User: My target is the TOMM precursor leader peptide-binding protein from Kitasatospora: MNTKNARPPVVLPVGPFGEAVAERLGAAAPAFETVTGVAAAGARPVVLASWRPSRAVARELDGTPGVPWWLPVTYTHPVIHVGPVFGPGLPGCHECLETRVLSTDPRPEYVEALWDLYDEDPSAGPPGHLGHHAVIAAGLARALAGEPTTAVRSLYTYHVLTGDIISHTFVPLPSCPRWAGRTGDVAGRDGAA
My starting design is a 63-residue minibinder: MTKEEVLKFFGITEEQFEKLKELKKEEGEDPDALEEYFEDLAIAQILGLPIYEAREEWKKIVR

Backbone model:
């Protein structure tokens, strides 16, 4: 019984952009409660809203079996990424998304080093966002949260320079242990989010 | 872009960046290559362009 009586998602904010998104999601009905860590979410879905990549928190969410689904909202200028939806029994994992992102970069080890610095220092991240960035990001997050199973391999990008909002398909890696193991295909991995 | 602008763009301190350069130097990397790469990445992200194209487009725009 997947009814509209389910509690709304919580939002876990990281940095000023994340807090701005959390304020917008908390100000409209149904209100998303702000939490400060994965444990505080309980069994509720999570919107991870961050002013820059938060790989450690994202991986913690992906590895927490009590979270029914979660989605990232990440500001990486000039693009705000919203989605995809992750969760137990859903295709793909955050590590697949990370790998796709890094595969187009000539020095992915330098990008990963930057992400490591961000994980080590919660106060590190790019300053600045505009108020309408948080409004748009919150609206897209709310749209995905309203139909999380339909949005499973979808993500939105909002390009802050052009104003374009584009829907993309996220394709998990064939070798993804959580994608492959869920169906017992040739790679054979546990698909738990 | 200056070093200071690059670090501000990513929101990291000079101390953090110098530690990263030392770590990569110990791994056999050229620390100047890492600094140049971060500038290229910042420009690419600012412009929304592939990293191989971004520096040349930057020169046309900002003078």
């Amino acid at each position: 019984m997947n009814t509209k009586n389910a509690r709304p998602p919580v939002v876990l904010p990281v940095g000023p952009f994340g807090e701005a998104v959390a304020e917008r999601l908390g100000a409209a009905a149904p209100a998303f409660e702000t939490v400060t860590g994965v444990a505080a979410a309980g069994a509720r879905p999570v919107v991870l809203a961050s002013w820059r990549p938060s790989r450690a928190v994202a991986r913690e969410l992906d590895g927490t079996p009590g979270v029914p689904w979660w989605l990232p909202v990440t500001y990486t200028h000039p693009v705000i990424h919203v989605g995809p939806v992750f969760g137990p029994g859903l295709p793909g994992c955050h590590e697949c998304l990370e790998t796709r992102v890094l595969s187009t970069d000539p020095r992915p080890e330098y990008v990963e080093a930057l992400w490591d610095l961000y994980d080590e220092d919660p106060s590190a991240g790019p300053p600045g966002h505009l108020g309408h960035h948080a409004v748009i990001a919150a609206g897209l997050a709310r749209a995905l949260a309203g139909e999380p199973t339909t949005a499973v391999r979808s993500l939105y990008t909002y390009h802050v320079l052009t104003g374009d909002i584009i829907s993309h398909t996220f394709v998990p890696l064939p070798s993804c242990p959580r994608w492959a193991g869920r169906t017992g295909d040739v790679a054979g991995r546990d698909g738990a989010a | 872009m200056t070093k200071e602008e690059v670090l501000k763009f990513f929101g990291i301190t000079e101390e953090q960046f110098e530690k990263l350069k030392e770590l990569k130097k110990e791994e056999g990397e050229d620390p100047d290559a890492l600094e140049e790469y971060f500038e290229d990445l910042a420009i690419a992200q600012i412009l929304g362009l592939p990293i191989y194209e971004a520096r040349e487009e930057w020169k046309k725009i900002v003078r």
How does it sit?

Advisor: Binder F10, I12, L20, K24, L34, Y37 and F38 cover a target helix running through Y110, L114 and L117. Binder G11 and Q16 hydrogen-bond to target G125 and D121, while binder Q45 reaches target H77. All structures and binding outcomes here are computed predictions, not laboratory measurements.

User: Tighter or looser binding after Q16→E, E29→A and L47→F?

Advisor: Neither, in the prediction, so the working design stays. E16 trades its hydrogen bond to target D121 for a like-charge approach. A29 escapes target E109's negative charge but loses the R107 salt bridge, changes that may offset each other. F47 makes no lasting contact.

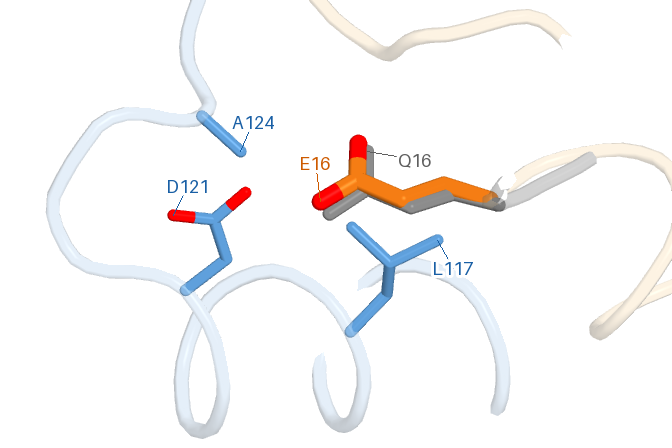
Q16→E, with the old side chain gray, the new orange, and target L117, D121 and A124 blue. Each close-up shows one of several predicted models, with close polar atoms joined by dashes; the text follows the consensus of the predictions, so the two can differ.

User: Is F10→L with Q16→L worth pursuing?

Advisor: No, predicted binding is worse. In helix 1, L10 keeps the backbone bond to target Y118 but loses L114, perhaps lacking the ring's reach. L16's side chain cannot hydrogen-bond to target D121.

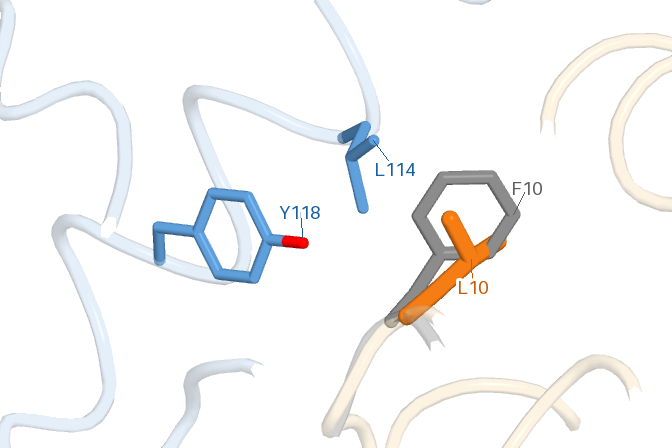
F10→L beside target L114 and Y118.

User: Is K19→R with E29→H an improvement over the working design?

Advisor: Yes, a predicted improvement, and both carry forward. Loop residue H29 hydrogen-bonds to target R107 and Y110 and rests against E109, plausibly removing repulsion while preserving polar contacts. R19 has no stable contact, though neither substitution is tested alone.

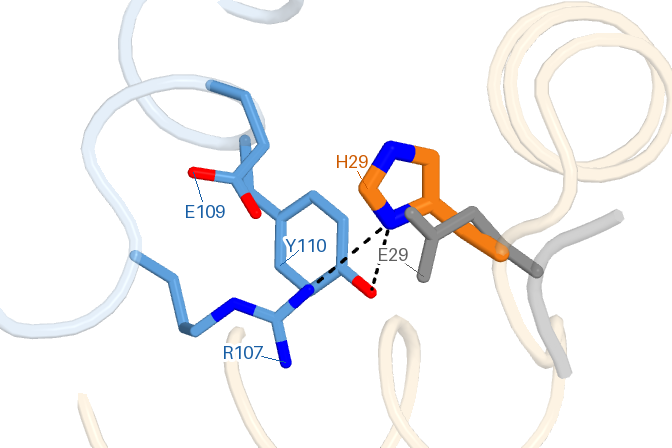
E29→H beside target R107, E109 and Y110.

User: How would you classify the effect of Q16→M with L41→V?

Advisor: Predicted binding is greatly decreased. M16 exchanges the hydrogen bond to target D121 for contact with A124, and V41, in helix 3, loses a faint contact with target D105. Either could be responsible.

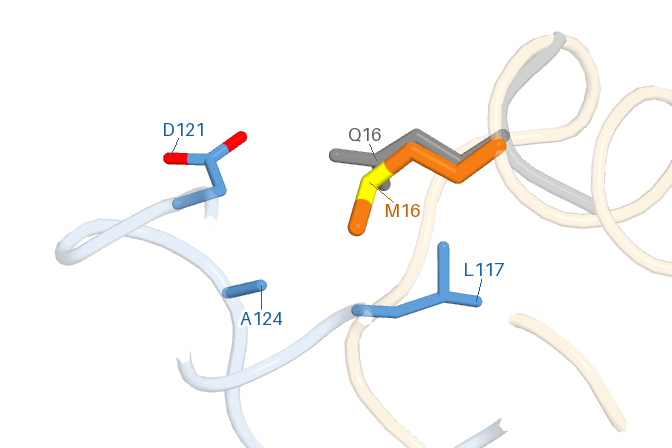
Q16→M beside target L117, D121 and A124.

User: Can I order I12→V with Q45→I without losing binding?

Advisor: No, binding is expected to drop. The shorter V12, in the first loop, keeps target L117 but loses L114. I45 loses the backbone bond to target H77.

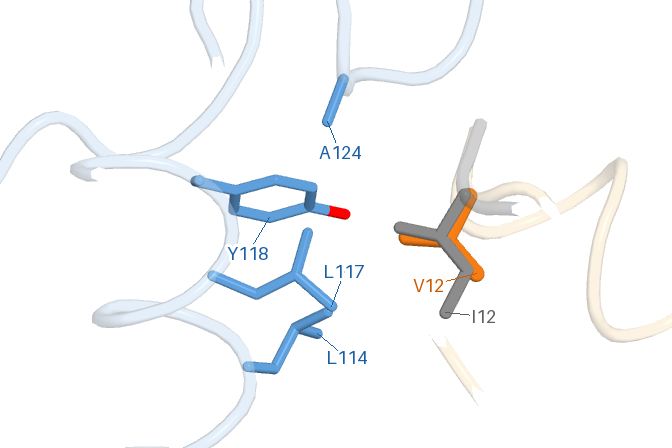
I12→V beside target L114, L117, Y118 and A124.

User: Tighter or looser after I12→M and D30→Y?

Advisor: Much looser, as modelled. Binder I12 lies against target L114 and L117, while D30 only grazes Y110. The variant cannot be placed reliably, so contacts cannot explain the loss.

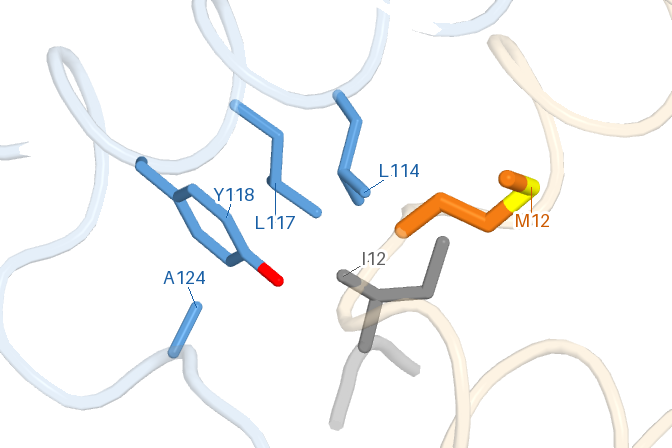
I12→M beside target L114, L117, Y118 and A124.

User: Is I12→W with A33→Y worth pursuing?

Advisor: No, predicted binding is far worse. W12 keeps target L114 but loses L117, and neighbouring F10 and G11 lose their backbone bonds to the target, suggesting the bulky ring displaces the loop. Position 33 still only brushes target Y110.

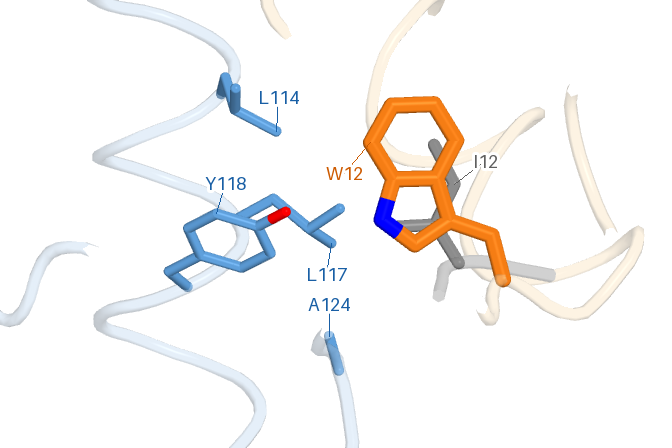
I12→W beside target L114, L117, Y118 and A124.

User: Does I12→E with L41→I improve on the working design?

Advisor: No, it is a large predicted step backward. A charge may suit the nonpolar patch at target L114 and L117 poorly, but there is no dependable pose, and I41 may contribute.

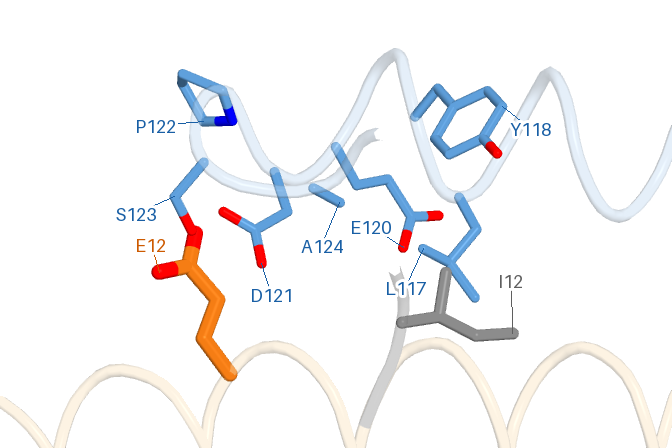
I12→E laid onto the earlier pose, near target L117, Y118, E120 and D121.

User: Classify the effect of F9→K, F38→Q and I51→M.

Advisor: Computed binding is sharply decreased. Binder F38 covers target Y110 and L114, I51 meets P106, and F9 skims H77. Losing aromatic surface could matter, but the variant's placement is too uncertain to tell.

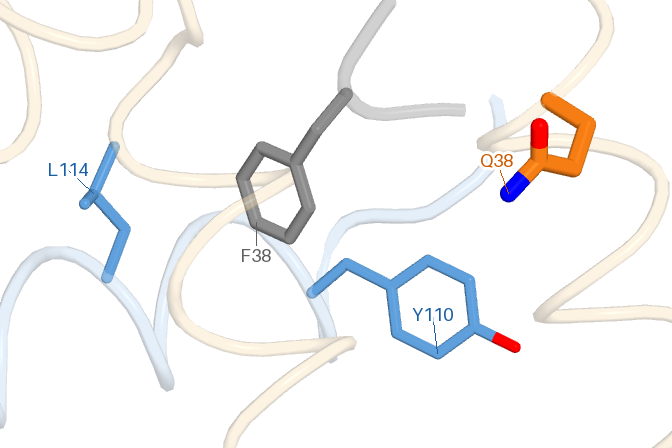
F38→Q laid onto the earlier pose, near target Y110 and L114.

User: Can I order Q16→M with G48→M without losing binding?

Advisor: Yes, binding is expected to hold steady, though the working design stays. M16 touches target D121 without a hydrogen bond, and M48 reaches target H159. This points toward L41→V in the earlier Q16→M trial, unless M48 compensates here.

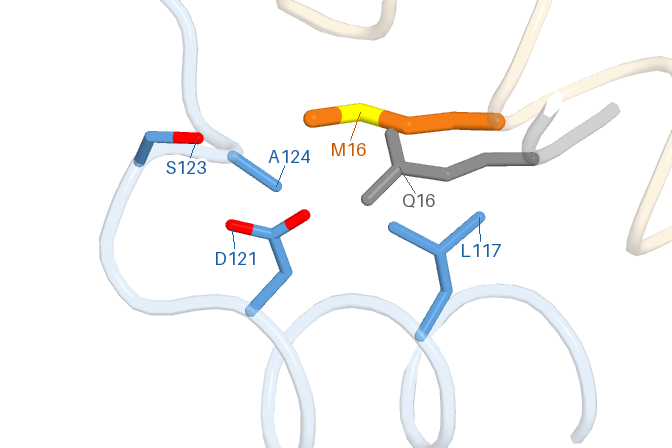
Q16→M beside target L117, D121, S123 and A124.

User: Tighter or looser after F9→Y and Y37→K?

Advisor: Far looser, by prediction. In helix 3, K37 forms a salt bridge with target D105 but loses R107 and V111, and binder H29 loses its hydrogen bonds. A positive charge may sit badly near target R107. Y9 remains peripheral.

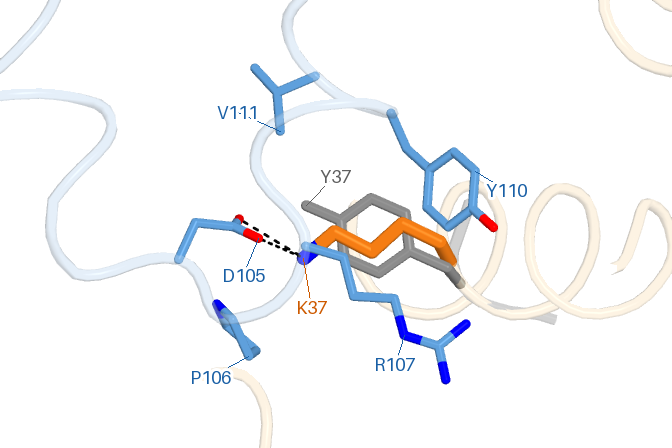
Y37→K beside target D105, R107, Y110 and V111.

User: Is G11→K with Y37→H worth pursuing?

Advisor: No, modelled binding is much worse. K11 loses the backbone bond to target G125, which shifts to binder F10, so the loop may need glycine's flexibility. H37 keeps the hydrogen bond to target D105 but loses V111, and could share the blame.

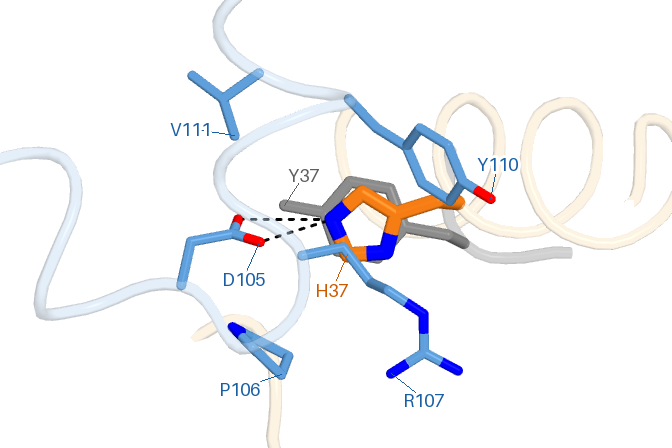
Y37→H beside target D105, P106, R107 and Y110.

User: Is G11→I with Q16→L an improvement?

Advisor: No, it is a major predicted setback. The backbone at position 11 bonds to target Y118 instead of G125, and binder F10 loses its hold on L114 and Y118. L16 gains nonpolar contacts, apparently too little to offset the rearrangement.

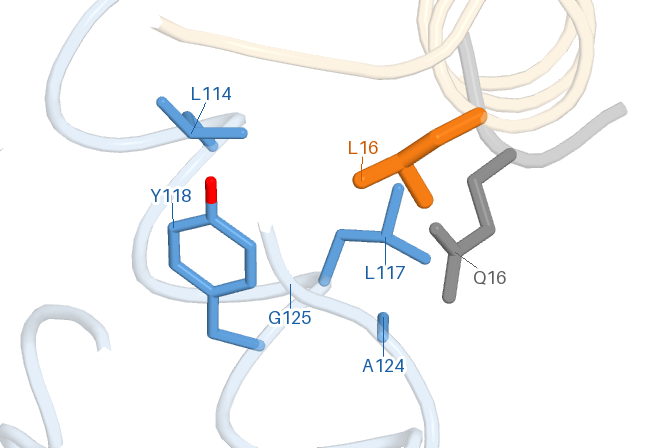
Q16→L, with the old binder laid onto the new pose, near target L114, L117, Y118 and A124.

User: Classify the effect of Q16→H with L20→F.

Advisor: Predicted binding is greatly decreased. In helix 2, H16 hydrogen-bonds to target E120 instead of D121, and F20 spreads from target A113 to D116, L117 and E120. Binder H29 loses its hydrogen bonds, so the added bulk may shift the binder.

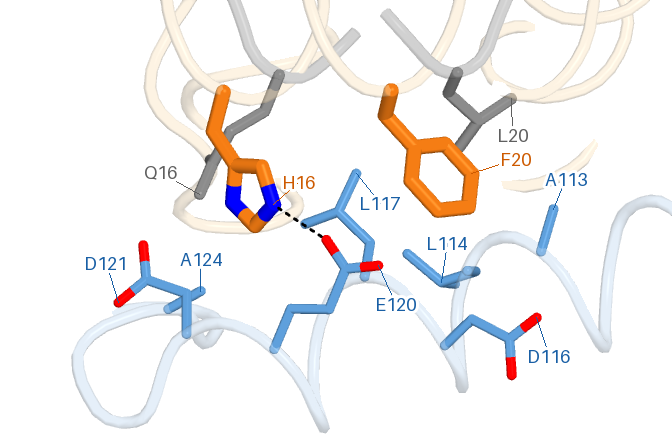
L20→F and Q16→H beside target A113, D116, L117 and E120.

User: Can I order G11→R with I12→V without losing binding?

Advisor: No, expect a steep drop. R11 reaches target W51 but gives up the G125 backbone bond, while V12 again loses target L114. This also fits a preference for glycine, without isolating it.

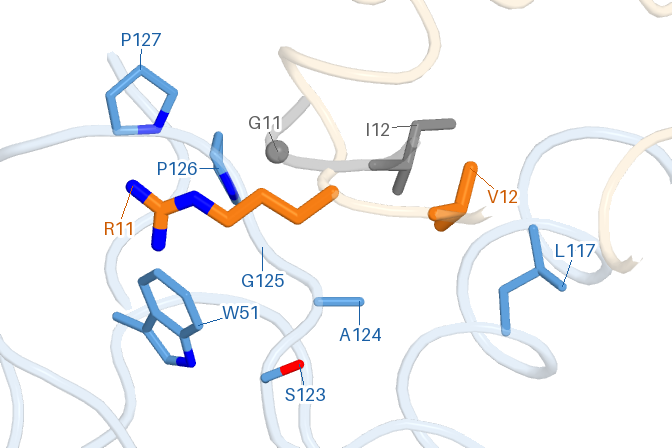
G11→R and I12→V beside target W51, L117 and G125.

User: Tighter or looser after Q45→R and K59→E?

Advisor: Tighter, in the prediction, and both join the working design. R45 trades a backbone bond to target H77 for packing along T76, H77 and P78, which its long side chain may favor. Binder F9 also settles against H77. Position 59, in helix 4, has no stable contact either way, though its charge reversal could matter.

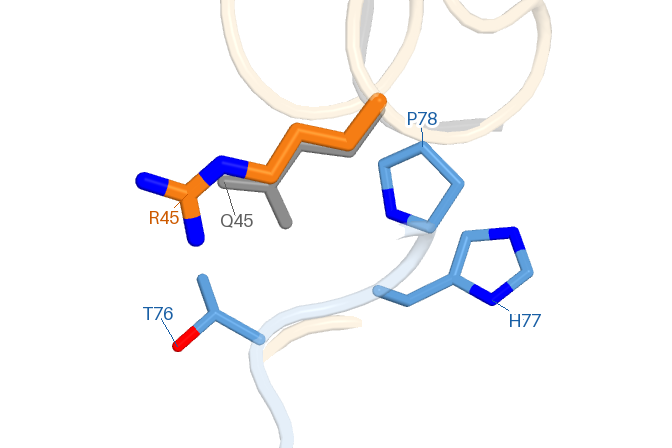
Q45→R beside target T76, H77 and P78.

User: Is the variant with K24→V, E35→L and Y37→D worth pursuing?

Advisor: Yes, it is predicted to bind better, and all three are kept. V24 and D37 retain contact with target Y110, and position 35 stays off the interface. D37 loses the hydrogen bond to target D105 and puts a like charge near it, so the contacts do not explain the gain.

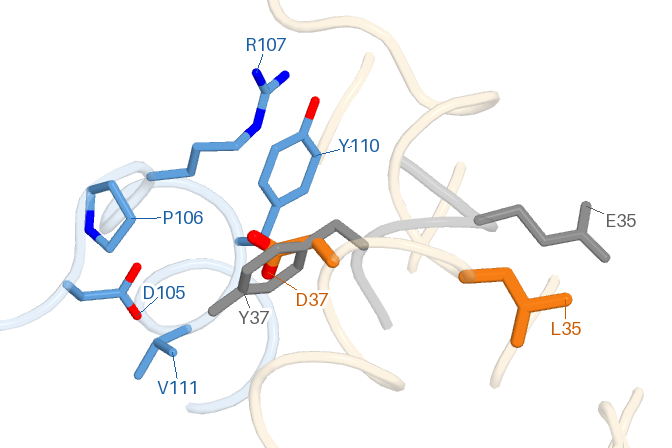
Y37→D and E35→L with target D105, R107 and Y110.

User: Which design is best overall?

Advisor: The one carrying K19→R, K24→V, E29→H, E35→L, Y37→D, Q45→R and K59→E, predicted to bind far better than the start: MTKEEVLKFFGITEEQFERLKELVKEEGHDPDALLEDFEDLAIARILGLPIYEAREEWEKIVR

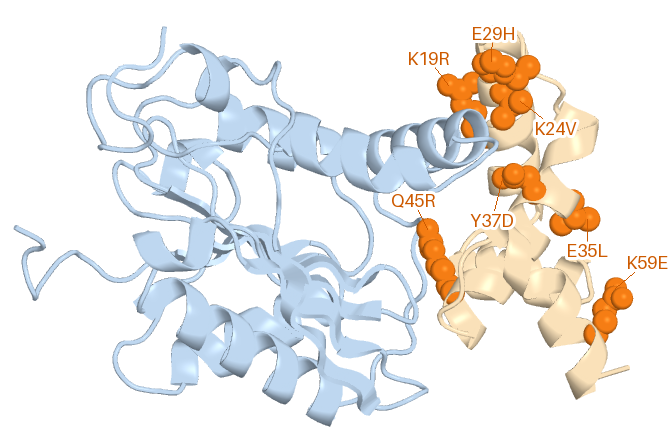
The final complex, with the target pale blue, the binder pale orange and substituted side chains as orange spheres.

User: What does this target want from a binder?

Advisor: The predictions favor nonpolar cover over target Y110, L114 and L117, supplied by binder F10, L20, L23, V24, L34 and F38. Polar contacts border that patch: binder G11 bonds to target G125, Q16 to D121 and S123, and R19 pairs with E120. Histidine appears to suit position 29, beside target E109. Farther along, binder F9 and the long R45 meet target P78, the backbones of R45 and I46 bond to H159, and I51 covers P106.

The predictions disfavor replacing binder F10, G11, I12, L20, F38 or L41, even though I12's packing fades in the final design. Position 37 accepts aspartate, whereas variants with lysine or histidine fare badly. Every trial combines substitutions, so these preferences are inferences. Above all, the predictions favor keeping the F10, G11 and I12 segment intact over disturbing it for new contacts.